The target is the NIF system FeS cluster assembly NifU N-terminal domain-containing protein from Candidatus Paceibacterota.

Target sequence: MSDFYQEALIAEYREPRNQGALVNPDIEHMETNSSCGDQVTITLKLSEDKKTIDDVKWSGKGCSVSQTSMSLLSDKLIGADLDLVKTWQKQDLLPFFGMEDIAAGREKCFTMGLMAVKKAIMNWENK

Starting minibinder, 78 residues: QSPEEAAKRLKKALIFLLQQIKRYARGGESSFELVKRLVKKMLEEMPPGFAERLKARALREFPQYRDRIERLFEAIEQ

The predicted pose of the binder on its target:
Amino acid sequence: MSDFYQEALIAEYREPRNQGALVNPDIEHMETNSSCGDQVTITLKLSEDKKTIDDVKWSGKGCSVSQTSMSLLSDKLIGADLDLVKTWQKQDLLPFFGMEDIAAGREKCFTMGLMAVKKAIMNWENK
Amino acid sequence: QSPEEAAKRLKKALIFLLQQIKRYARGGESSFELVKRLVKKMLEEMPPGFAERLKARALREFPQYRDRIERLFEAIEQ
Repeated sequence: MSDFYQEALIAEYREPRNQGALVNPDIEHMETNSSCGDQVTITLKLSEDKKTIDDVKWSGKGCSVSQTSMSLLSDKLIGADLDLVKTWQKQDLLPFFGMEDIAAGREKCFTMGLMAVKKAIMNWENK
Repeated sequence: QSPEEAAKRLKKALIFLLQQIKRYARGGESSFELVKRLVKKMLEEMPPGFAERLKARALREFPQYRDRIERLFEAIEQ
């Protein structure tokens, strides 16, 4: 991985995108990683037809990998189709990091935000 | 490196760079120097024509930020 990918990831961690909480979200969800105590809270605003995401805010505690992952994911979520988001896997996130793979010990941190978003959508749809 | 592997690498680079351009387009001046530096450095490693493809794609994806995108690419060409 070239130096500039790592430089961009460091900058993302220092100045995360979409941090905070939406005032009147359509979906709100909190996820905790019981293994390490990482926590993320996600708020989503949906389009009028409830098929796409208009806005997202997130907050939480965690390692740099989980925070950077959530920051980059949050920007990808804006404008995304809910049904498509539910199909995303680790492999779909790696290009945003300029990576082909992630170390096994960091995989849970890397995917925590994605797993939380997918759960949030599915729980909301099952109401 | 096979043509298929080269295409995959270029697709990853395109996705990553569009995301960085979006950071500037939405976020504004505070990210300009960072995004300019990253895009310029990465373009130096790309084949001929990639910069034009990236700019065209960014203008298509983010037409509401055309002025910022144009400014960014003008600065990179300096």

All structures and effects on binding described here are computed predictions rather than measurements.

The first trial, Q19D in helix 1 of the binder, ranks better than the starting design. The glutamine hydrogen-bonds to the backbone of target R17 and F96, whereas the aspartate forms a salt bridge with R17 and still rests against F96. The new charge pair probably outweighs both the lost hydrogen bonds and the proximity of the target's acidic D75. Q19D is carried forward.

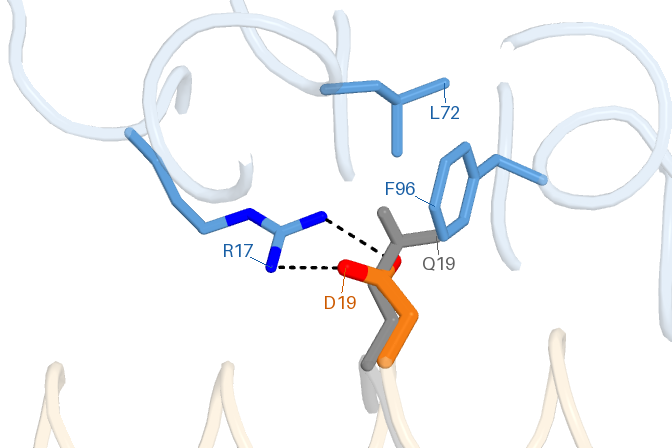
Q19D near target R17, L72 and F96, with the old side chain in gray, the new one in orange and target residues in blue. Here and below, any dashes link polar atoms that lie close in one sampled model; some don't hold up in repeat predictions, and the text doesn't count them.

Trial 2 makes S30K in helix 2, and the ranking hardly moves. The serine only grazes target E15, and the lysine, despite its complementary charge, finds no lasting partner. S30 stays.

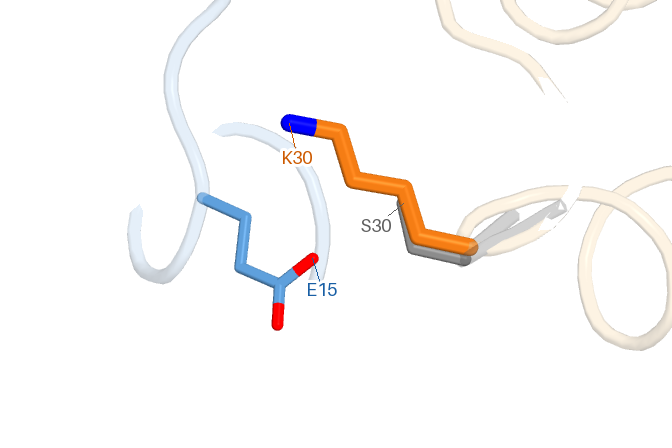
S30K beside target E15.

In trial 3, R23F in helix 1 is predicted to be severely damaging. The arginine forms a salt bridge with target E12, hydrogen-bonds to the backbone of A11 and E15, and lies against R17. With phenylalanine, the binder cannot be placed reliably, plausibly because the ring supplies neither the charge nor the hydrogen bond donors that this polar patch accepts.

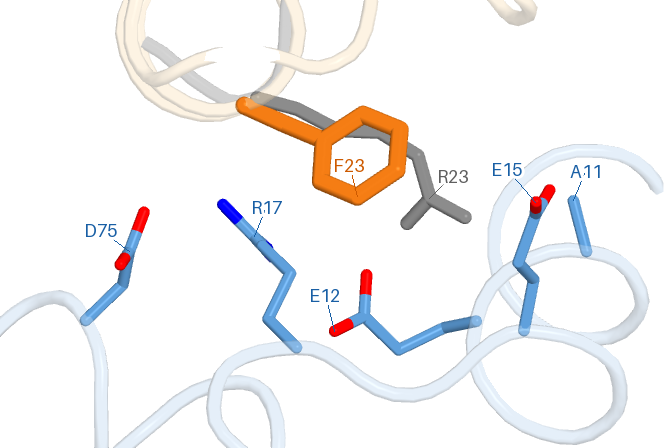
R23F laid onto the earlier design's pose, with target A11, E12, E15, R17 and D75.

Trial 4, L38Y in helix 2, ranks worse than the best design so far. The leucine fits against F4, E7 and A8 on a target helix, while the tyrosine variant has no well-defined binding mode. A larger, rigid side chain with a polar tip may be hard to accommodate there.

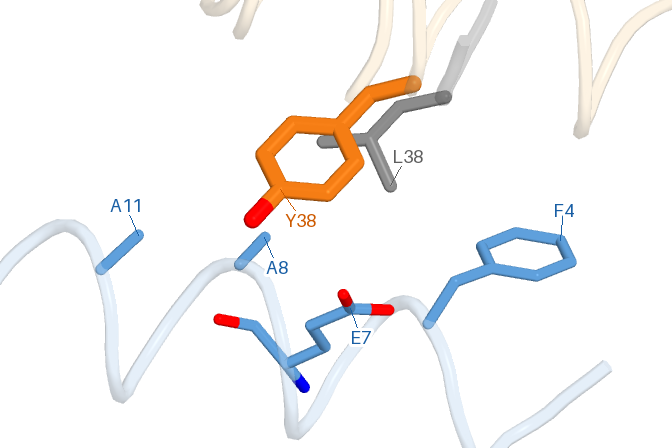
L38Y among target F4, E7, A8 and A11.

E45S, in helix 2, is predicted to be harmless in trial 5 but brings no gain and is not kept. Neither glutamate nor serine holds a steady contact with the target in this design, which is consistent with the unchanged ranking.

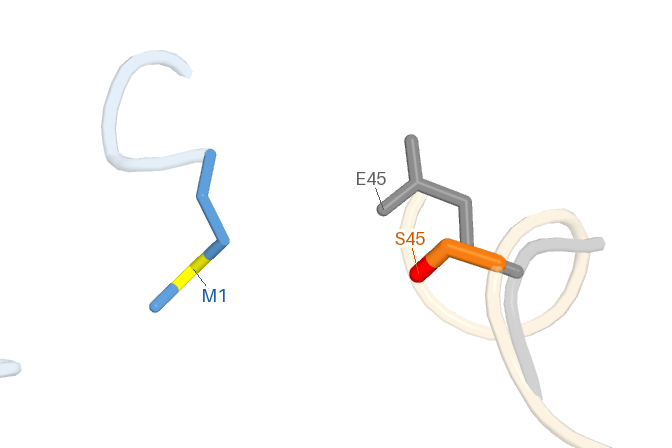
E45S near target M1.

With M42I in trial 6, predicted binding is weaker. The methionine extends from helix 2 to the aromatic rings of target F4 and Y5, and the placement of the binder becomes uncertain without it. Isoleucine is also hydrophobic, so its shorter, branched shape is the likelier problem.

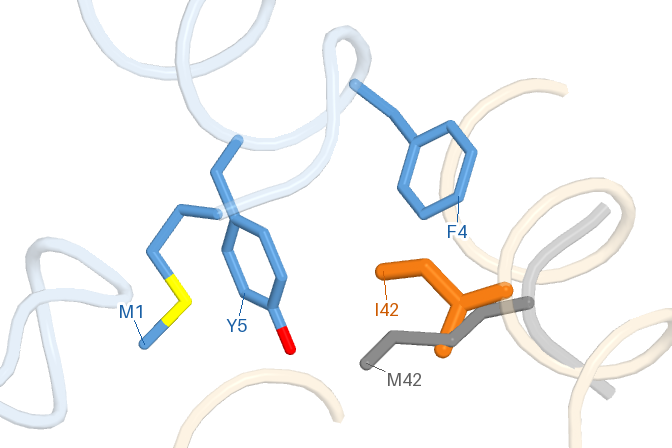
M42I with target M1, F4 and Y5.

Trial 7 makes D19E, which ranks worse. The aspartate pairs with target R17 and touches F96, but the glutamate variant yields no trustworthy arrangement for comparison. Since the charge is conserved, the extra length appears unfavorable, at least in this version of the binder. The best design so far still carries only Q19D.

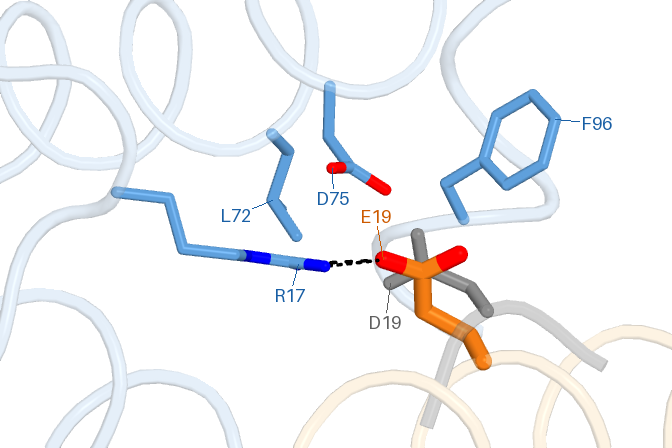
D19E near target R17, L72, D75 and F96.

In trial 8, S31A in helix 2 is predicted to be advantageous and is retained. Neither residue engages the target, but contacts shift elsewhere. Binder K41 now lies against target D3 and E7, and binder E45 hydrogen-bonds to the D3 backbone. Meanwhile binder K22 loses its hydrogen bond to the backbone of target D75, and binder M42 leaves target Y5. Alanine favors helices more than serine does, so it may act indirectly by settling helix 2.

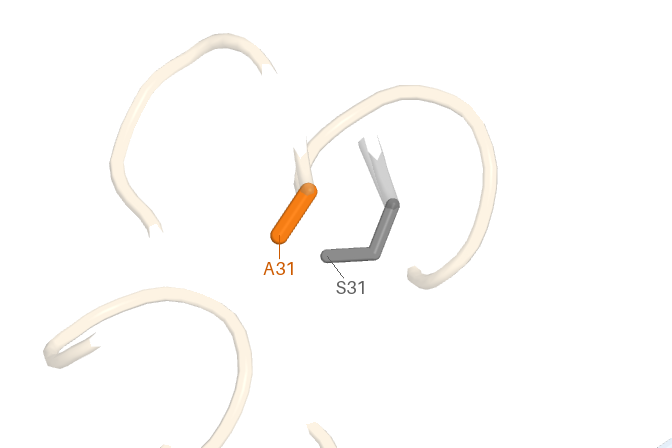
S31A, with no target residue close enough to be drawn.

Trial 9 repeats S30K, now alongside A31, and it ranks far worse. The serine has no stable target contact, and the lysine merely brushes target E15. The contacts that binder K41 and E45 gained in trial 8 disappear, while the earlier ones of K22 and M42 return. The lysine may therefore undo the adjustment that accompanied S31A, and its earlier neutrality is a poor guide to its effect here.

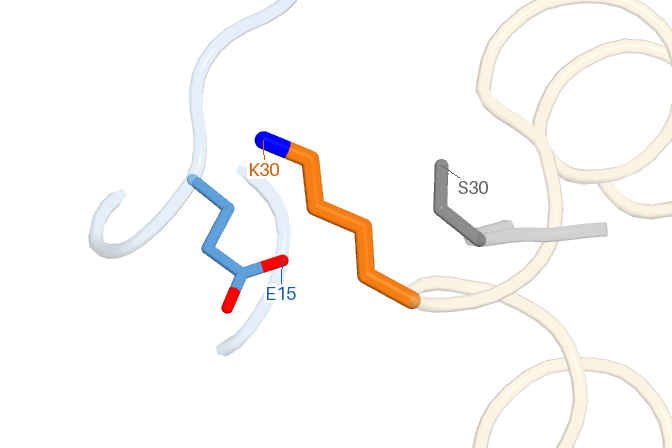
S30K and the neighboring target residue E15.

Trial 10 introduces L18G in helix 1, and predicted binding is stronger. Position 18 has no steady target contact before or after, but binder K22, a helical turn away, gains hydrogen bonds to the backbone of target D75 and I78. Removing the leucine may let the helix sit differently, although this is a tentative explanation because glycine usually destabilizes helices. L18G joins the best design so far.

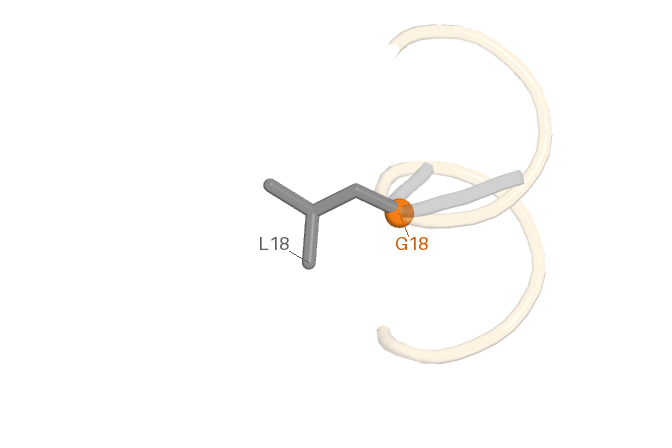
L18G, with no target residue within drawing distance.

E45W, in trial 11, is predicted to be very harmful. By this stage the glutamate lies against target D3 and F4 and hydrogen-bonds to their backbone, at the start of a helix. Tryptophan leaves the complex without a reliable geometry. Its bulky ring probably fits poorly at that helix end and cannot reproduce the carboxylate's hydrogen bonds.

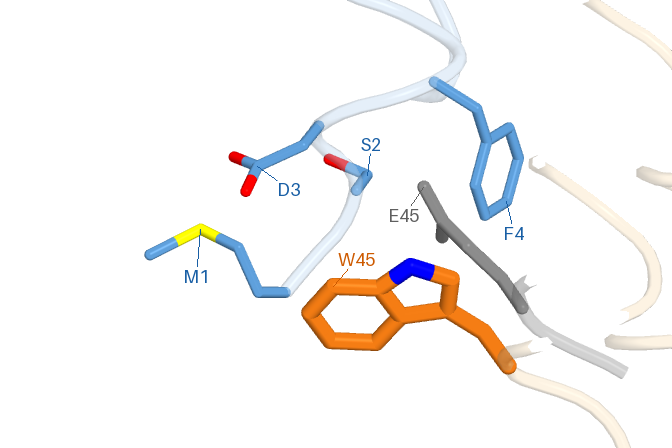
E45W beside target M1, S2, D3 and F4.

Trial 12, F16W in helix 1, ranks worse. The phenylalanine contacts target F4, Y5 and A8, whereas tryptophan keeps the two aromatic partners and loses A8. Farther along the helix, binder K22 loses its hydrogen bond to target I78, and binder R26 its salt bridge with target D55. The larger ring may displace helix 1, and a new salt bridge from binder K41 to target D3 does not appear to compensate.

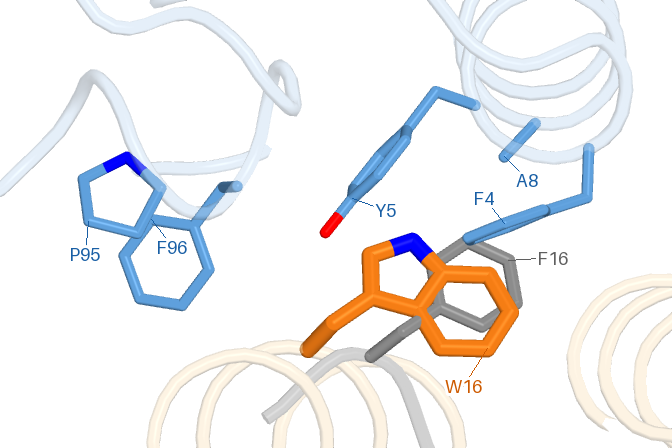
F16W among target F4, Y5, A8, P95 and F96.

Trial 13 combines K12L and G27Q, both in helix 1, and the pair is predicted to be helpful. Position 12 trades a salt bridge with target E100 for light contact with Y5 and P95, while binder K8 takes over the pairing with E100. The new glutamine just reaches target R17. The binder may thus gain some nonpolar contact without giving up a charge pair, but neither mutation can be credited alone. Both are carried forward.

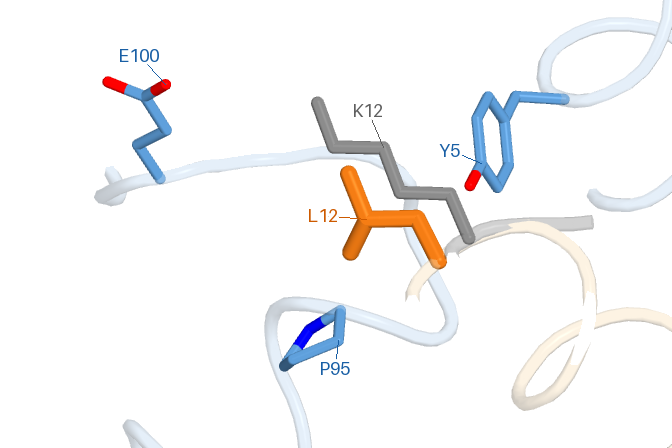
K12L near target Y5, P95 and E100.

In trial 14, D19E together with E45Q ranks better, and both are kept. Like the aspartate, binder E19 pairs with target R17 and rests on F96. Binder Q45 still contacts target F4, giving up hydrogen bonds to S2 and D3 but also removing a negative charge near D3. Elsewhere, binder L12 settles on target P95, binder K22 exchanges its backbone hydrogen bonds for a salt bridge with target D75, and binder R23 bonds to the backbone of target A8. Because D19E alone ranks worse in trial 7, the gain could reflect relief of repulsion by E45Q, a binder that now accommodates E19, or both.

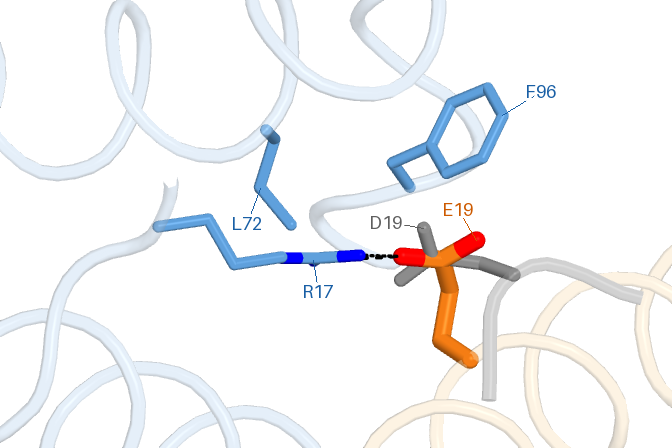
D19E with target R17, L72 and F96.

Trial 15 makes Q45M, which is predicted to be tolerated, with no real change in rank. Both side chains lie against target F4, suggesting that this contact does not require the amide. Q45 remains.

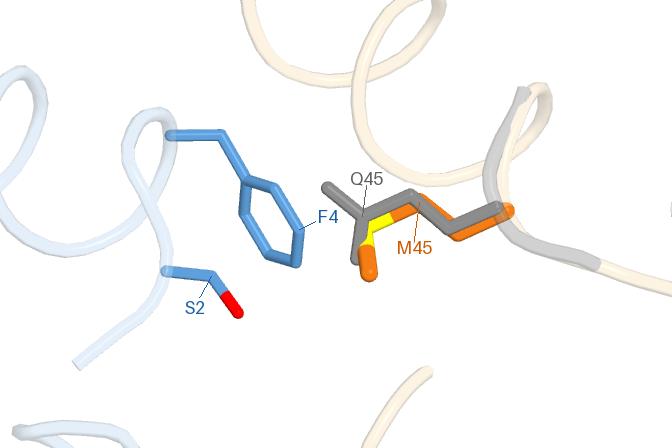
Q45M beside target S2 and F4.

With F16Y in trial 16, predicted binding is much weaker. Only a hydroxyl is added to the ring that meets target F4, Y5 and A8, yet the binder no longer takes up a dependable position. The site probably lacks either room or a hydrogen-bonding partner for that group.

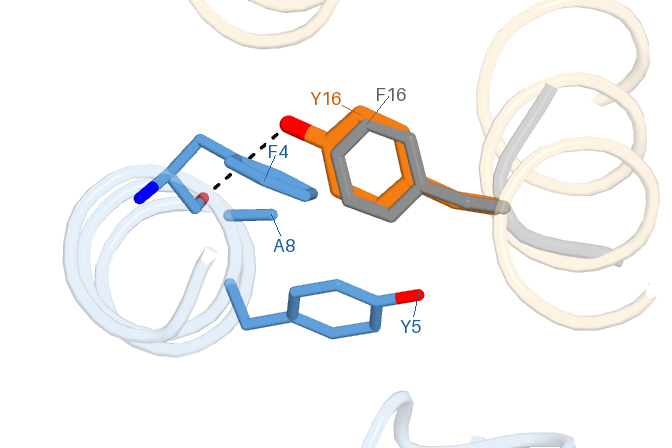
F16Y with target F4, Y5 and A8.

Trial 17 pairs Q27N in helix 1 with L34T in helix 2, and the result ranks worse. Binder Q27 by now hydrogen-bonds to target E15, and asparagine preserves that bond. The leucine leans on target E7, a contact that the smaller threonine loses. This lost packing is a plausible cause, although the two mutations are not tested separately.

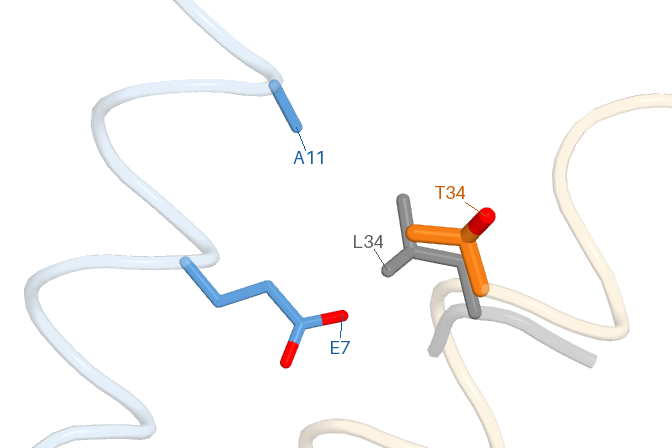
L34T near target E7 and A11.

F16M and K41V, made together in trial 18, are predicted to be highly damaging. The first removes the ring facing target F4, Y5 and A8. The second removes a helix 2 lysine that forms salt bridges with target D3 and E7 and also touches F4. No convincing complex remains, and the loss of aromatic packing, of charge pairing or of both could be responsible.

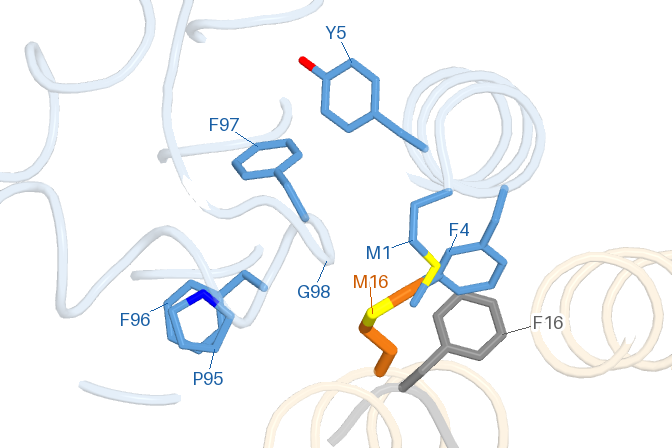
F16M with nearby target residues, including F4, Y5, P95 and F96.

Trial 19, L38M, ranks far worse. Methionine retains the leucine's contacts with target E7 and A8 but loses F4. Added contacts from binder R23 to target A11 and from binder Q27 to target E15 do not rescue it. Taken with L38Y, this suggests that the site depends on the shape of leucine as well as its hydrophobicity.

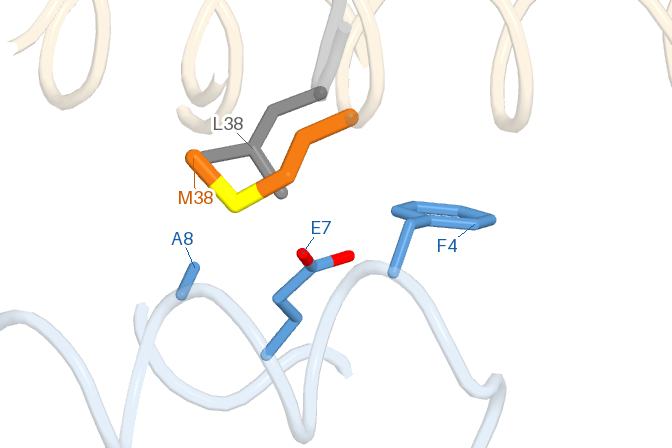
L38M among target F4, E7 and A8.

The best design overall is that of trial 14, which differs from the start by K12L, L18G, Q19E, G27Q, S31A and E45Q. It ranks far better than the starting design, and its interface is predicted with confidence.

Final sequence: QSPEEAAKRLKLALIFLGEQIKRYARQGESAFELVKRLVKKMLEQMPPGFAERLKARALREFPQYRDRIERLFEAIEQ

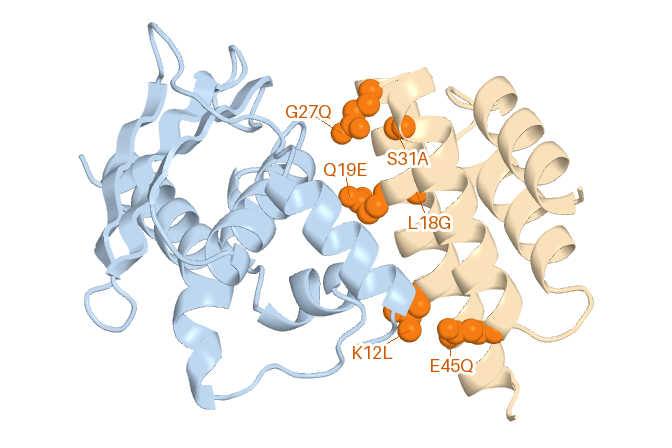
The whole final complex, with the target in pale blue, the binder in pale orange and side chains that differ from the start as orange spheres.

The predictions favor a binder that presents closely fitted nonpolar side chains to target F4, Y5 and A8: phenylalanine at position 16, leucine at 38 and methionine at 42. Binder L12 and I15 extend this surface to target P95 and F96, and binder L34 covers target E7. At position 45, glutamine and methionine serve about equally against target F4.

Around this core, the predictions favor complementary charges. An acidic residue at binder position 19 pairs with target R17, though its preferred length may depend on the rest of the design. Arginine at 23 engages target E12 and the nearby backbone. Binder K22, R26, R37 and K41 meet the target's acidic D75, E12, E7 and D3, and binder Q27 bonds to target E15, although none of these positions is tested alone. Away from direct contact, alanine at 31 and glycine at 18 are preferred over the original residues.

The changes predicted to be worth avoiding are reshaping binder positions 16, 38 or 42, even conservatively, placing phenylalanine at 23 or tryptophan at 45, and introducing lysine at 30 once A31 is present.